# An antibody Fv against an Smr domain-containing protein

A glutamine on a helix of the target, an Smr domain-containing protein from Acidobacteriota, lay between two heavy-chain loops of the starting antibody Fv. The light chain reached toward arginines on a nearby strand and helix. All structures and binding effects here, however plausible, were computed and not measured.

Target: MSLTIKTVNLKSDMPSVEEALQRLARELAIARKENVTLLKIIHGYGSTGAGGDIRIAVQRRLHDQIQEGQVRGCIFGENWSKTDDTTWRLLQAHSELKSDPHLGRRNQGITVVLL

Starting Fv: VH: EVQLVESGGGLVQPGGSLRLSCAASGFTFSDYYIHWVRQAPGKGLEWVASIRPYSGTTYYADSVKGRFTISADTSKNTAYLQMNSLRAEDTAVYYCARIDAEKNITFFVYWGQGTLVTVSS VL: DIQMTQSPSSLSASVGDRVTITCRASQSIGDRLAWYQQKPGKAPKLLIYSASNLVSGVPSRFSGSRSGTDFTLTISSLQPEDFATYYCQQNKGVIFTFGQGTKVEIK

The predicted pose of the binder on its target:
């Protein structure tokens, strides 16, 4: 399976949590239509205020999508490393990801979605 | 530590009712679907019903639609299976179960010990 | 509705034997299949998820594979603790179905 990666920023233009979730839904739909296999979500984290609330809401929605079979899985940015089982399996299947600049950085501002 | 504990099983006559409980601990209860899976004596596993406590979204197997109702009380971290119009073929051990979404495992990792329901005259 | 046809219903084997159990889906389910082990009086235990992924802590003698809608659980060298009943399960969508089970007995 070839690897198709897309990055989207859910916090640009200082959205509300609801607006960020609506953008997430649109970007997931677009990514599926474009056969994206790995979607990197930039949602931010607590140091910017609104980023913390957006992160929590986005991660909860993706958690639901996993349970409903809509996504294959997700990797929170703090777990985007070789020590995470899901990340490790992905690196074995797609060795080009070993050069990803977010790998091992424990960046709480991103989540990697497996489609 | 994730734990699921079933209770409420027992002996009931055909046409009767029984309510099962699944007490959950060690995780944020409202965030997870809770599933009921049953196993008749000497038989295989059958999925029965599922609930997402936060939204109240439910799903049922065709074999129990209209007779069973799954519900949840988030203040008690407990899911319930209300079983009405019970039949002999509902005799089974009833398990509650959950996936491990944190590890991206979309199959049942966590199971309770089960509670026996016997429907007999 | 997706039916899972599991075979054989039972088998007898000796310690050290290679055991294979198969499960066929009535329609395409991709890799959305798991294998469970169940011992008498116990809840099922997940062994393999997504057709071939071994759950952490499960011995490496267990493996899973897929060819189209046909799925196989293999135990490369049967151990005394492997005598149990095995179930496959699909999770495409929100309706789940199990195979009828395969009982592995000591010969």

Numbering runs sequentially along each chain. Each step was compared with the baseline, the best design up to that point, and swaps were carried forward only where stated.

## The charged rim

Step 1 paired heavy-chain D31Y in CDR-H1 with light-chain D31L in CDR-L1. The heavy-chain aspartate had a salt bridge to target R60 and backbone hydrogen bonds to H63 and Q67, while the light-chain one bridged to target R72. Adding these swaps was predicted to make binding far weaker. The pose shifted, Y31 kept only the Q67 bond, and L31 grazed R72. Losing both charge pairs was a plausible cause.

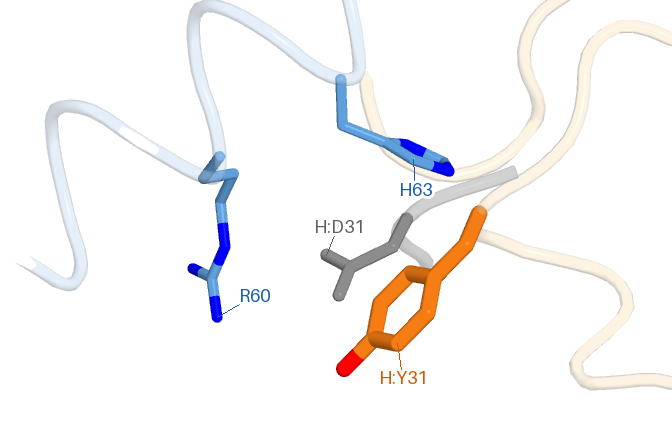
Heavy-chain D31Y near target R60 and H63, with the old side chain gray, the new one orange and target residues blue. Throughout, dashed lines are the polar contacts of just the one model drawn; only those that persist from model to model count as bonds in the text.

Step 2, light-chain Y49L, replaced a framework tyrosine that hydrogen-bonded to target R89. Our model estimated that it left binding about the same. L49 made no lasting contact, and heavy-chain D31 lost its bond to target H63, so neither bond seemed essential.

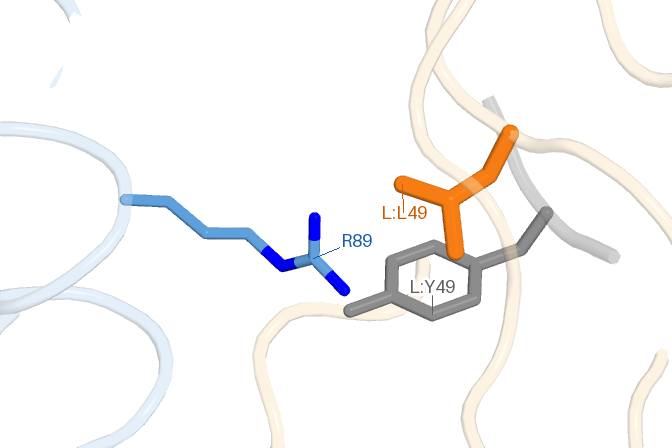
Light-chain Y49L near target R89.

Step 3 was heavy-chain R52N/K103R. In CDR-H2, R52 had packed and formed a salt bridge with target D64, while K103 in CDR-H3 only brushed T86. With these swaps, the predicted hold on the target loosened sharply. No reliable pose emerged, and neither swap could be singled out.

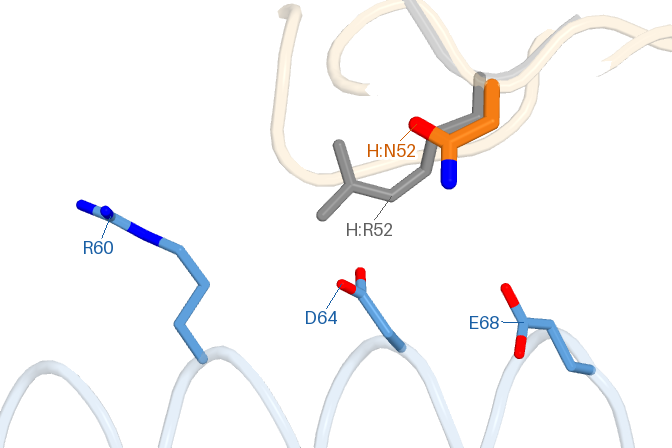
Heavy-chain R52N on the baseline pose, with target R60, D64 and E68.

Step 4, light-chain D31N/R32W, altered the partner of target R72 and its neighbor, which hydrogen-bonded to the backbone of target G69. As far as predicted binding went, the pair was detrimental. W32 lay against target G69, V71 and R72, N31 merely skimmed M1, and heavy-chain D31 lost its H63 bond. The new packing apparently did not repay the lost polar contacts.

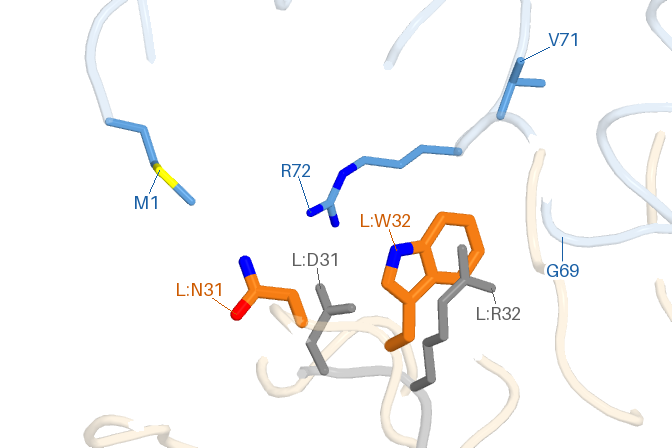
Light-chain D31N/R32W with target M1, G69, V71 and R72.

## Around target Q67 and the G69 loop

Step 5 combined heavy-chain I99D with light-chain Y49R. I99 in CDR-H3 had rested against target Q67, and Y49 had bonded to R89. Adding the pair was expected to weaken binding greatly. The complex could not be placed with confidence. Burying a carboxylate, or setting an arginine beside target R89, could each have been costly.

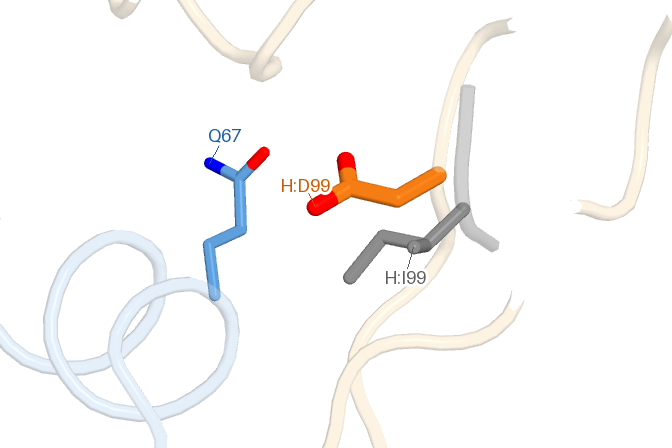
Heavy-chain I99D on the baseline pose, with target Q67.

Step 6, heavy-chain I99G, removed the side chain that lay against target Q67. Our model estimated that it greatly diminished binding, and it gave no dependable pose. Glycine probably left a gap and made the loop more flexible.

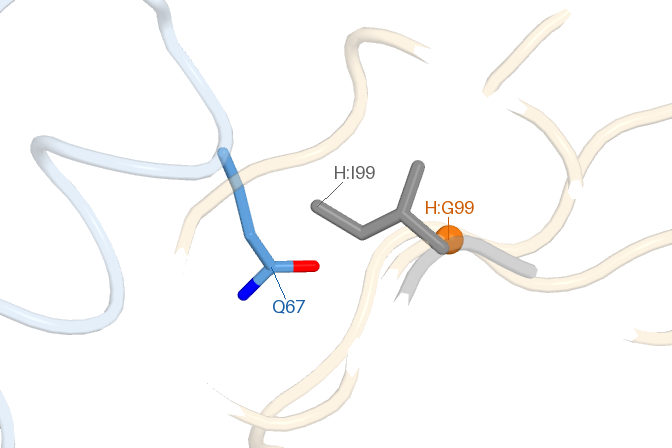
Heavy-chain I99G on the baseline pose, with target Q67.

Step 7 was heavy-chain D31K/Y33I. D31 had contacted target R60, H63 and Q67. Y33 had packed on and hydrogen-bonded to both Q67, through the backbone, and E68. With these swaps, the modelled hold tightened, and they entered the baseline.

Both positions kept their backbone bonds to Q67, and I33 still packed there, though the other contacts went. Elsewhere on the heavy chain, Y32 settled against Q67, R52 gained a salt bridge to E68, and E102 hydrogen-bonded to H63. A smaller residue at 33 or a positive one at 31 may have suited this helix, with its acidic D64 and E68, but neither was tried alone.

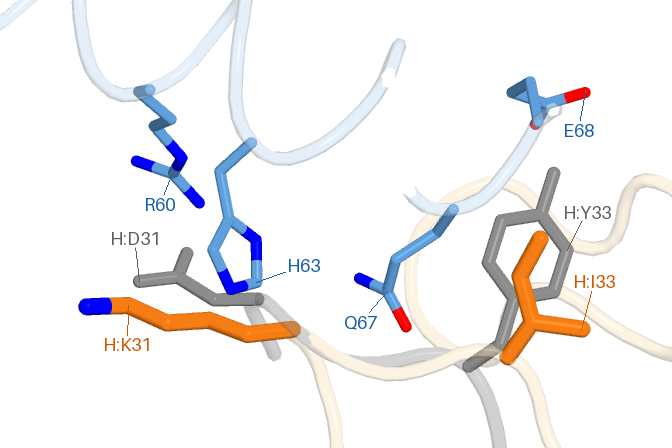
Heavy-chain D31K/Y33I with target R60, H63, Q67 and E68.

Step 8 joined heavy-chain I33N to light-chain R32E. I33 had packed and bonded with target Q67, while R32 had bonded to G69 and sat near the like-charged R72. For predicted binding, the combination was strongly detrimental, leaving no trustworthy pose. Any relief of charge repulsion was apparently outweighed, perhaps by lost nonpolar packing or the lost G69 bond.

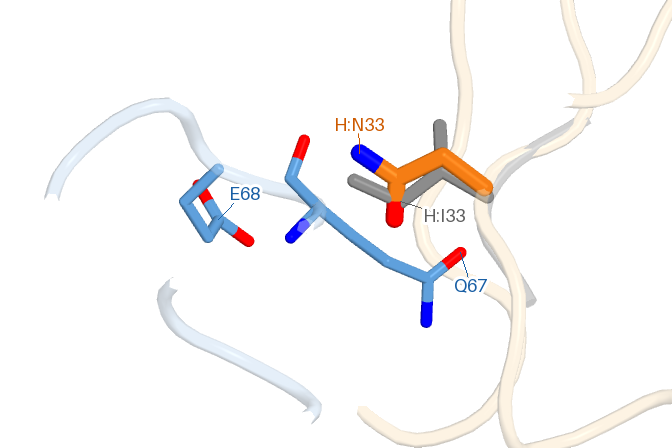
Heavy-chain I33N on the baseline pose, with target Q67 and E68.

Step 9, heavy-chain I33R with light-chain R32W, changed the same partners of target Q67 and G69. Adding these swaps was predicted to make binding much weaker. The pose was uncertain, and although either larger side chain might have crowded the interface, the cause stayed unresolved.

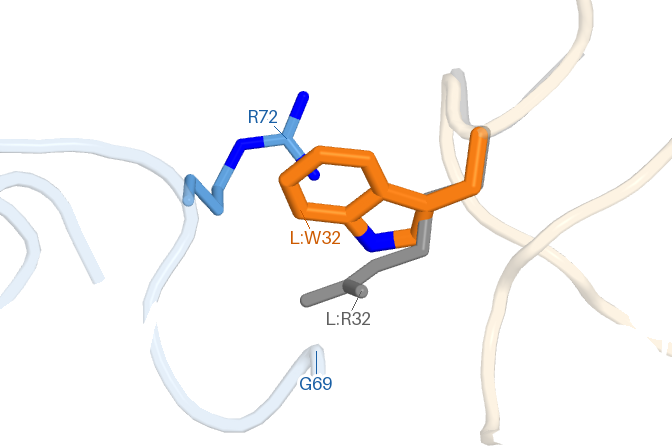
Light-chain R32W on the baseline pose, with target G69 and R72.

Step 10 combined heavy-chain I99S with light-chain S50M in CDR-L2. I99 had leaned on target Q67, and S50 had scarcely reached R72. Our model estimated a steep fall in binding and found no convincing pose. A small polar residue at 99 may have left Q67 unsupported, as glycine seemed to, though M50 could have contributed.

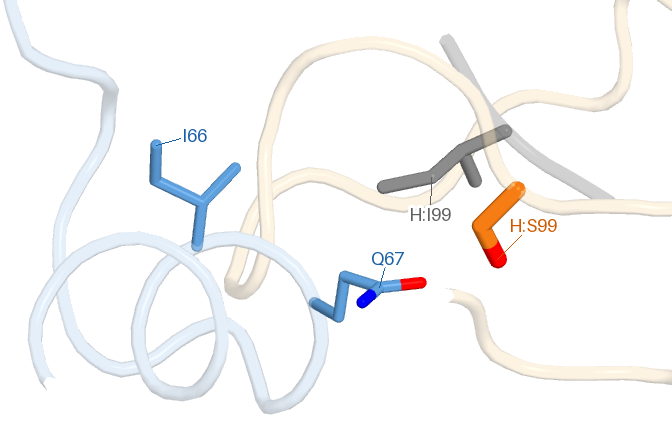
Heavy-chain I99S on the baseline pose, with target I66 and Q67.

Step 11, light-chain R32N, changed only the arginine that bonded to target G69 close to R72. With it, the computed hold loosened greatly, and no pose was well supported. Arginine's reach and hydrogen bonding appeared to be worth more than the repulsion cost. This loss might also have contributed in the earlier steps that replaced it.

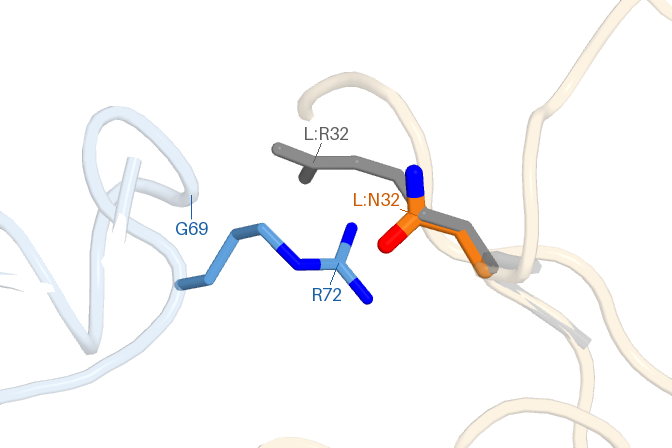
Light-chain R32N on the baseline pose, with target G69 and R72.

## The acidic side of the helix

Step 12 paired heavy-chain R52L with light-chain R32Q. R52 had salt bridges to target D64 and E68, and R32 had its bond to G69. In predicted binding, the pair was highly detrimental, with no settled pose. Since replacing light-chain R32 alone had been so costly, this said little about position 52.

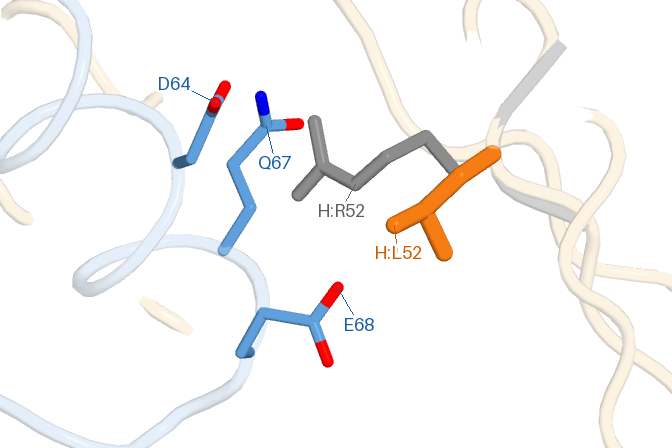
Heavy-chain R52L on the baseline pose, with target D64, Q67 and E68.

Step 13 was heavy-chain K31D/R52S. K31 had a backbone bond to target Q67, and R52 bridged to D64 and E68. Adding the pair was expected to make binding far weaker. D31 regained its R60 and H63 contacts and heavy-chain Y54 met R60, but S52 held no stable contact and heavy-chain E102 lost its H63 bond. Removing two positive charges and adding a negative one near the target's acids may have been too much.

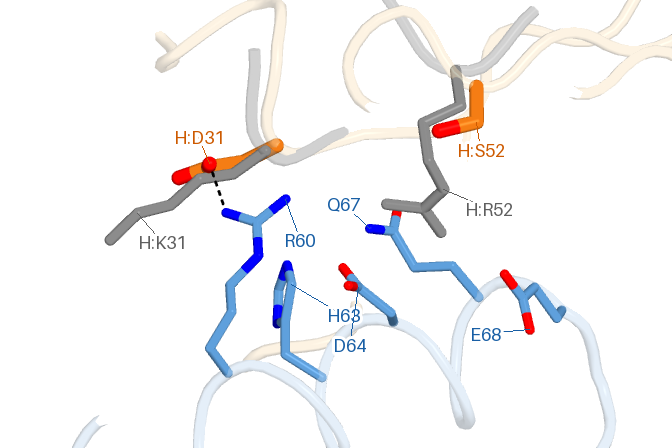
Heavy-chain K31D/R52S with target R60, H63, D64, Q67 and E68.

## CDR-H3 and the neighboring loops

Step 14, heavy-chain A101P, replaced a CDR-H3 alanine that touched target H63. Our model estimated that it boosted binding, and it joined the baseline. P101 nestled against H63, I66 and Q67. Its ring probably filled space along the helix and may also have stiffened the loop.

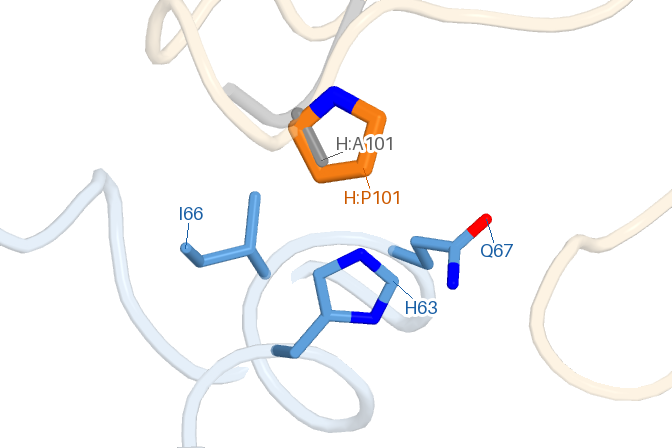
Heavy-chain A101P with target H63, I66 and Q67.

Step 15, heavy-chain I99Y, enlarged the residue resting on target Q67. With it, the predicted hold was essentially unchanged, so isoleucine stayed. Y99 still packed on Q67, and contact with target I66 passed from heavy-chain P101 to T106. The position seemed to need nonpolar bulk more than a particular shape.

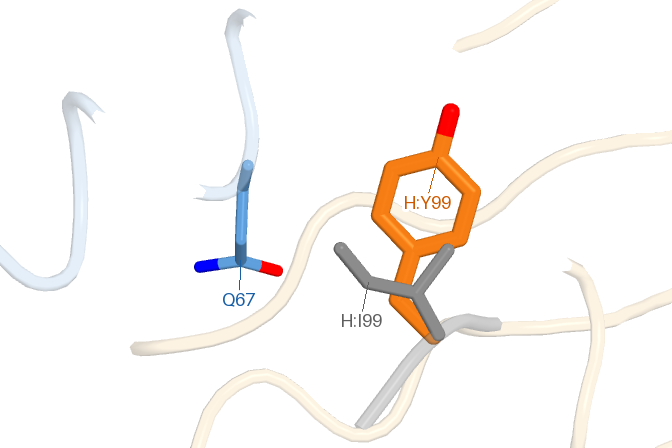
Heavy-chain I99Y with target Q67.

Step 16 combined heavy-chain N104F with light-chain Y49F. N104 had packed on target G73 and hydrogen-bonded to T86 and the C74 backbone, while Y49 by now hardly reached R89. As far as modelled binding went, the swaps were very detrimental.

F104 spread across target G73, C74, I75, T86 and L114 without those hydrogen bonds, and F49 had no lasting contact. Heavy-chain R52 no longer packed on E68, nor light-chain N53 on R89. Position 49 had tolerated leucine earlier, so the likelier cause was covering a strand's polar backbone with a ring unable to bond to it.

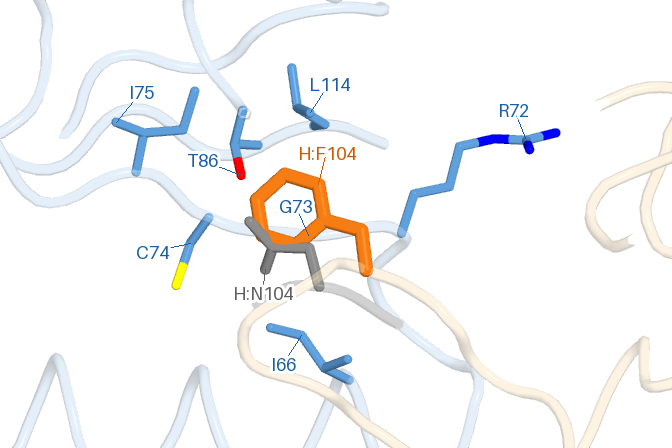
Heavy-chain N104F with target I66, R72, G73, C74, I75, T86 and L114.

Step 17 paired heavy-chain R52S with light-chain N53W in CDR-L2. R52 had packed and formed salt bridges with target D64 and E68, and N53 had lain against R89. Adding these swaps was predicted to make binding tighter, and both were kept.

W53 covered target T86 and R89, plausibly because its broad ring suited an arginine side chain. S52 had no persistent contact, but heavy-chain Y54 now packed on D64. Neither swap was isolated, though the salt bridges at 52 were evidently dispensable here, with heavy-chain K31 and P101 present.

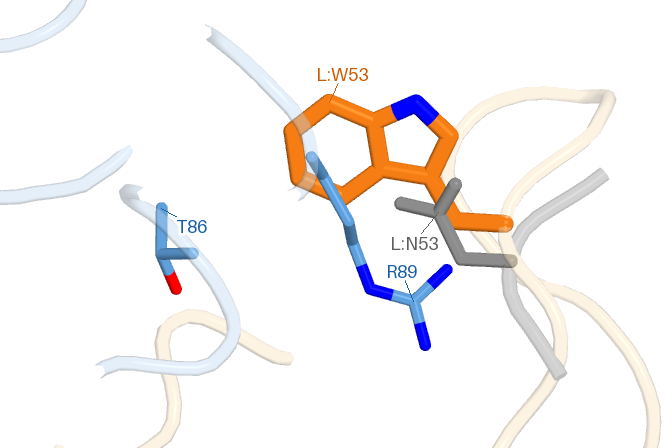
Light-chain N53W with target T86 and R89.

## The whole interface

The best design carried heavy-chain D31K/Y33I/R52S/A101P and light-chain N53W. It was predicted to bind far better than the start, with a confidently modelled interface.

Final Fv: VH: EVQLVESGGGLVQPGGSLRLSCAASGFTFSKYIIHWVRQAPGKGLEWVASISPYSGTTYYADSVKGRFTISADTSKNTAYLQMNSLRAEDTAVYYCARIDPEKNITFFVYWGQGTLVTVSS VL: DIQMTQSPSSLSASVGDRVTITCRASQSIGDRLAWYQQKPGKAPKLLIYSASWLVSGVPSRFSGSRSGTDFTLTISSLQPEDFATYYCQQNKGVIFTFGQGTKVEIK

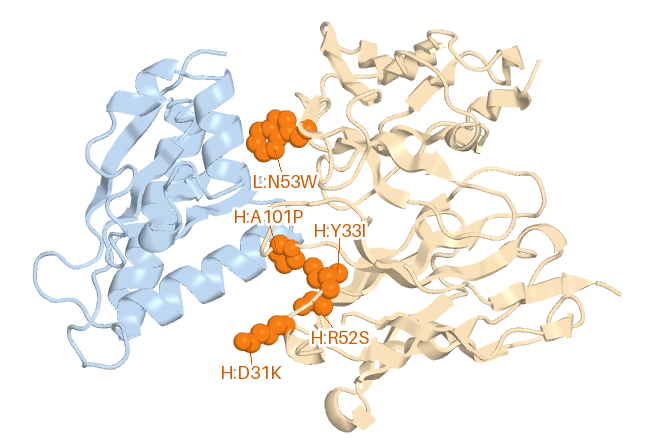
The final complex, with the target pale blue, the binder pale orange and side chains differing from the start as orange spheres.

The predictions favored close packing around target H63, I66 and Q67: isoleucine or tyrosine at heavy-chain 99, proline at 101, and the K31/I33 pair, whose backbone bonded to Q67. At the target's strand and loop, they favored retaining polar partners: heavy-chain N104 for C74 and T86, light-chain D31 for R72, and light-chain R32, which had bonded to G69 and finally packed on R72. Over target T86 and R89, they favored light-chain W53, at least alongside heavy-chain S52.

They argued against small or charged residues at heavy-chain 99 and against replacing light-chain R32. Less certainly, because the swaps came in pairs, they disfavored polar replacements for heavy-chain I33 and trading the hydrogen bonds of heavy-chain N104 for aromatic bulk.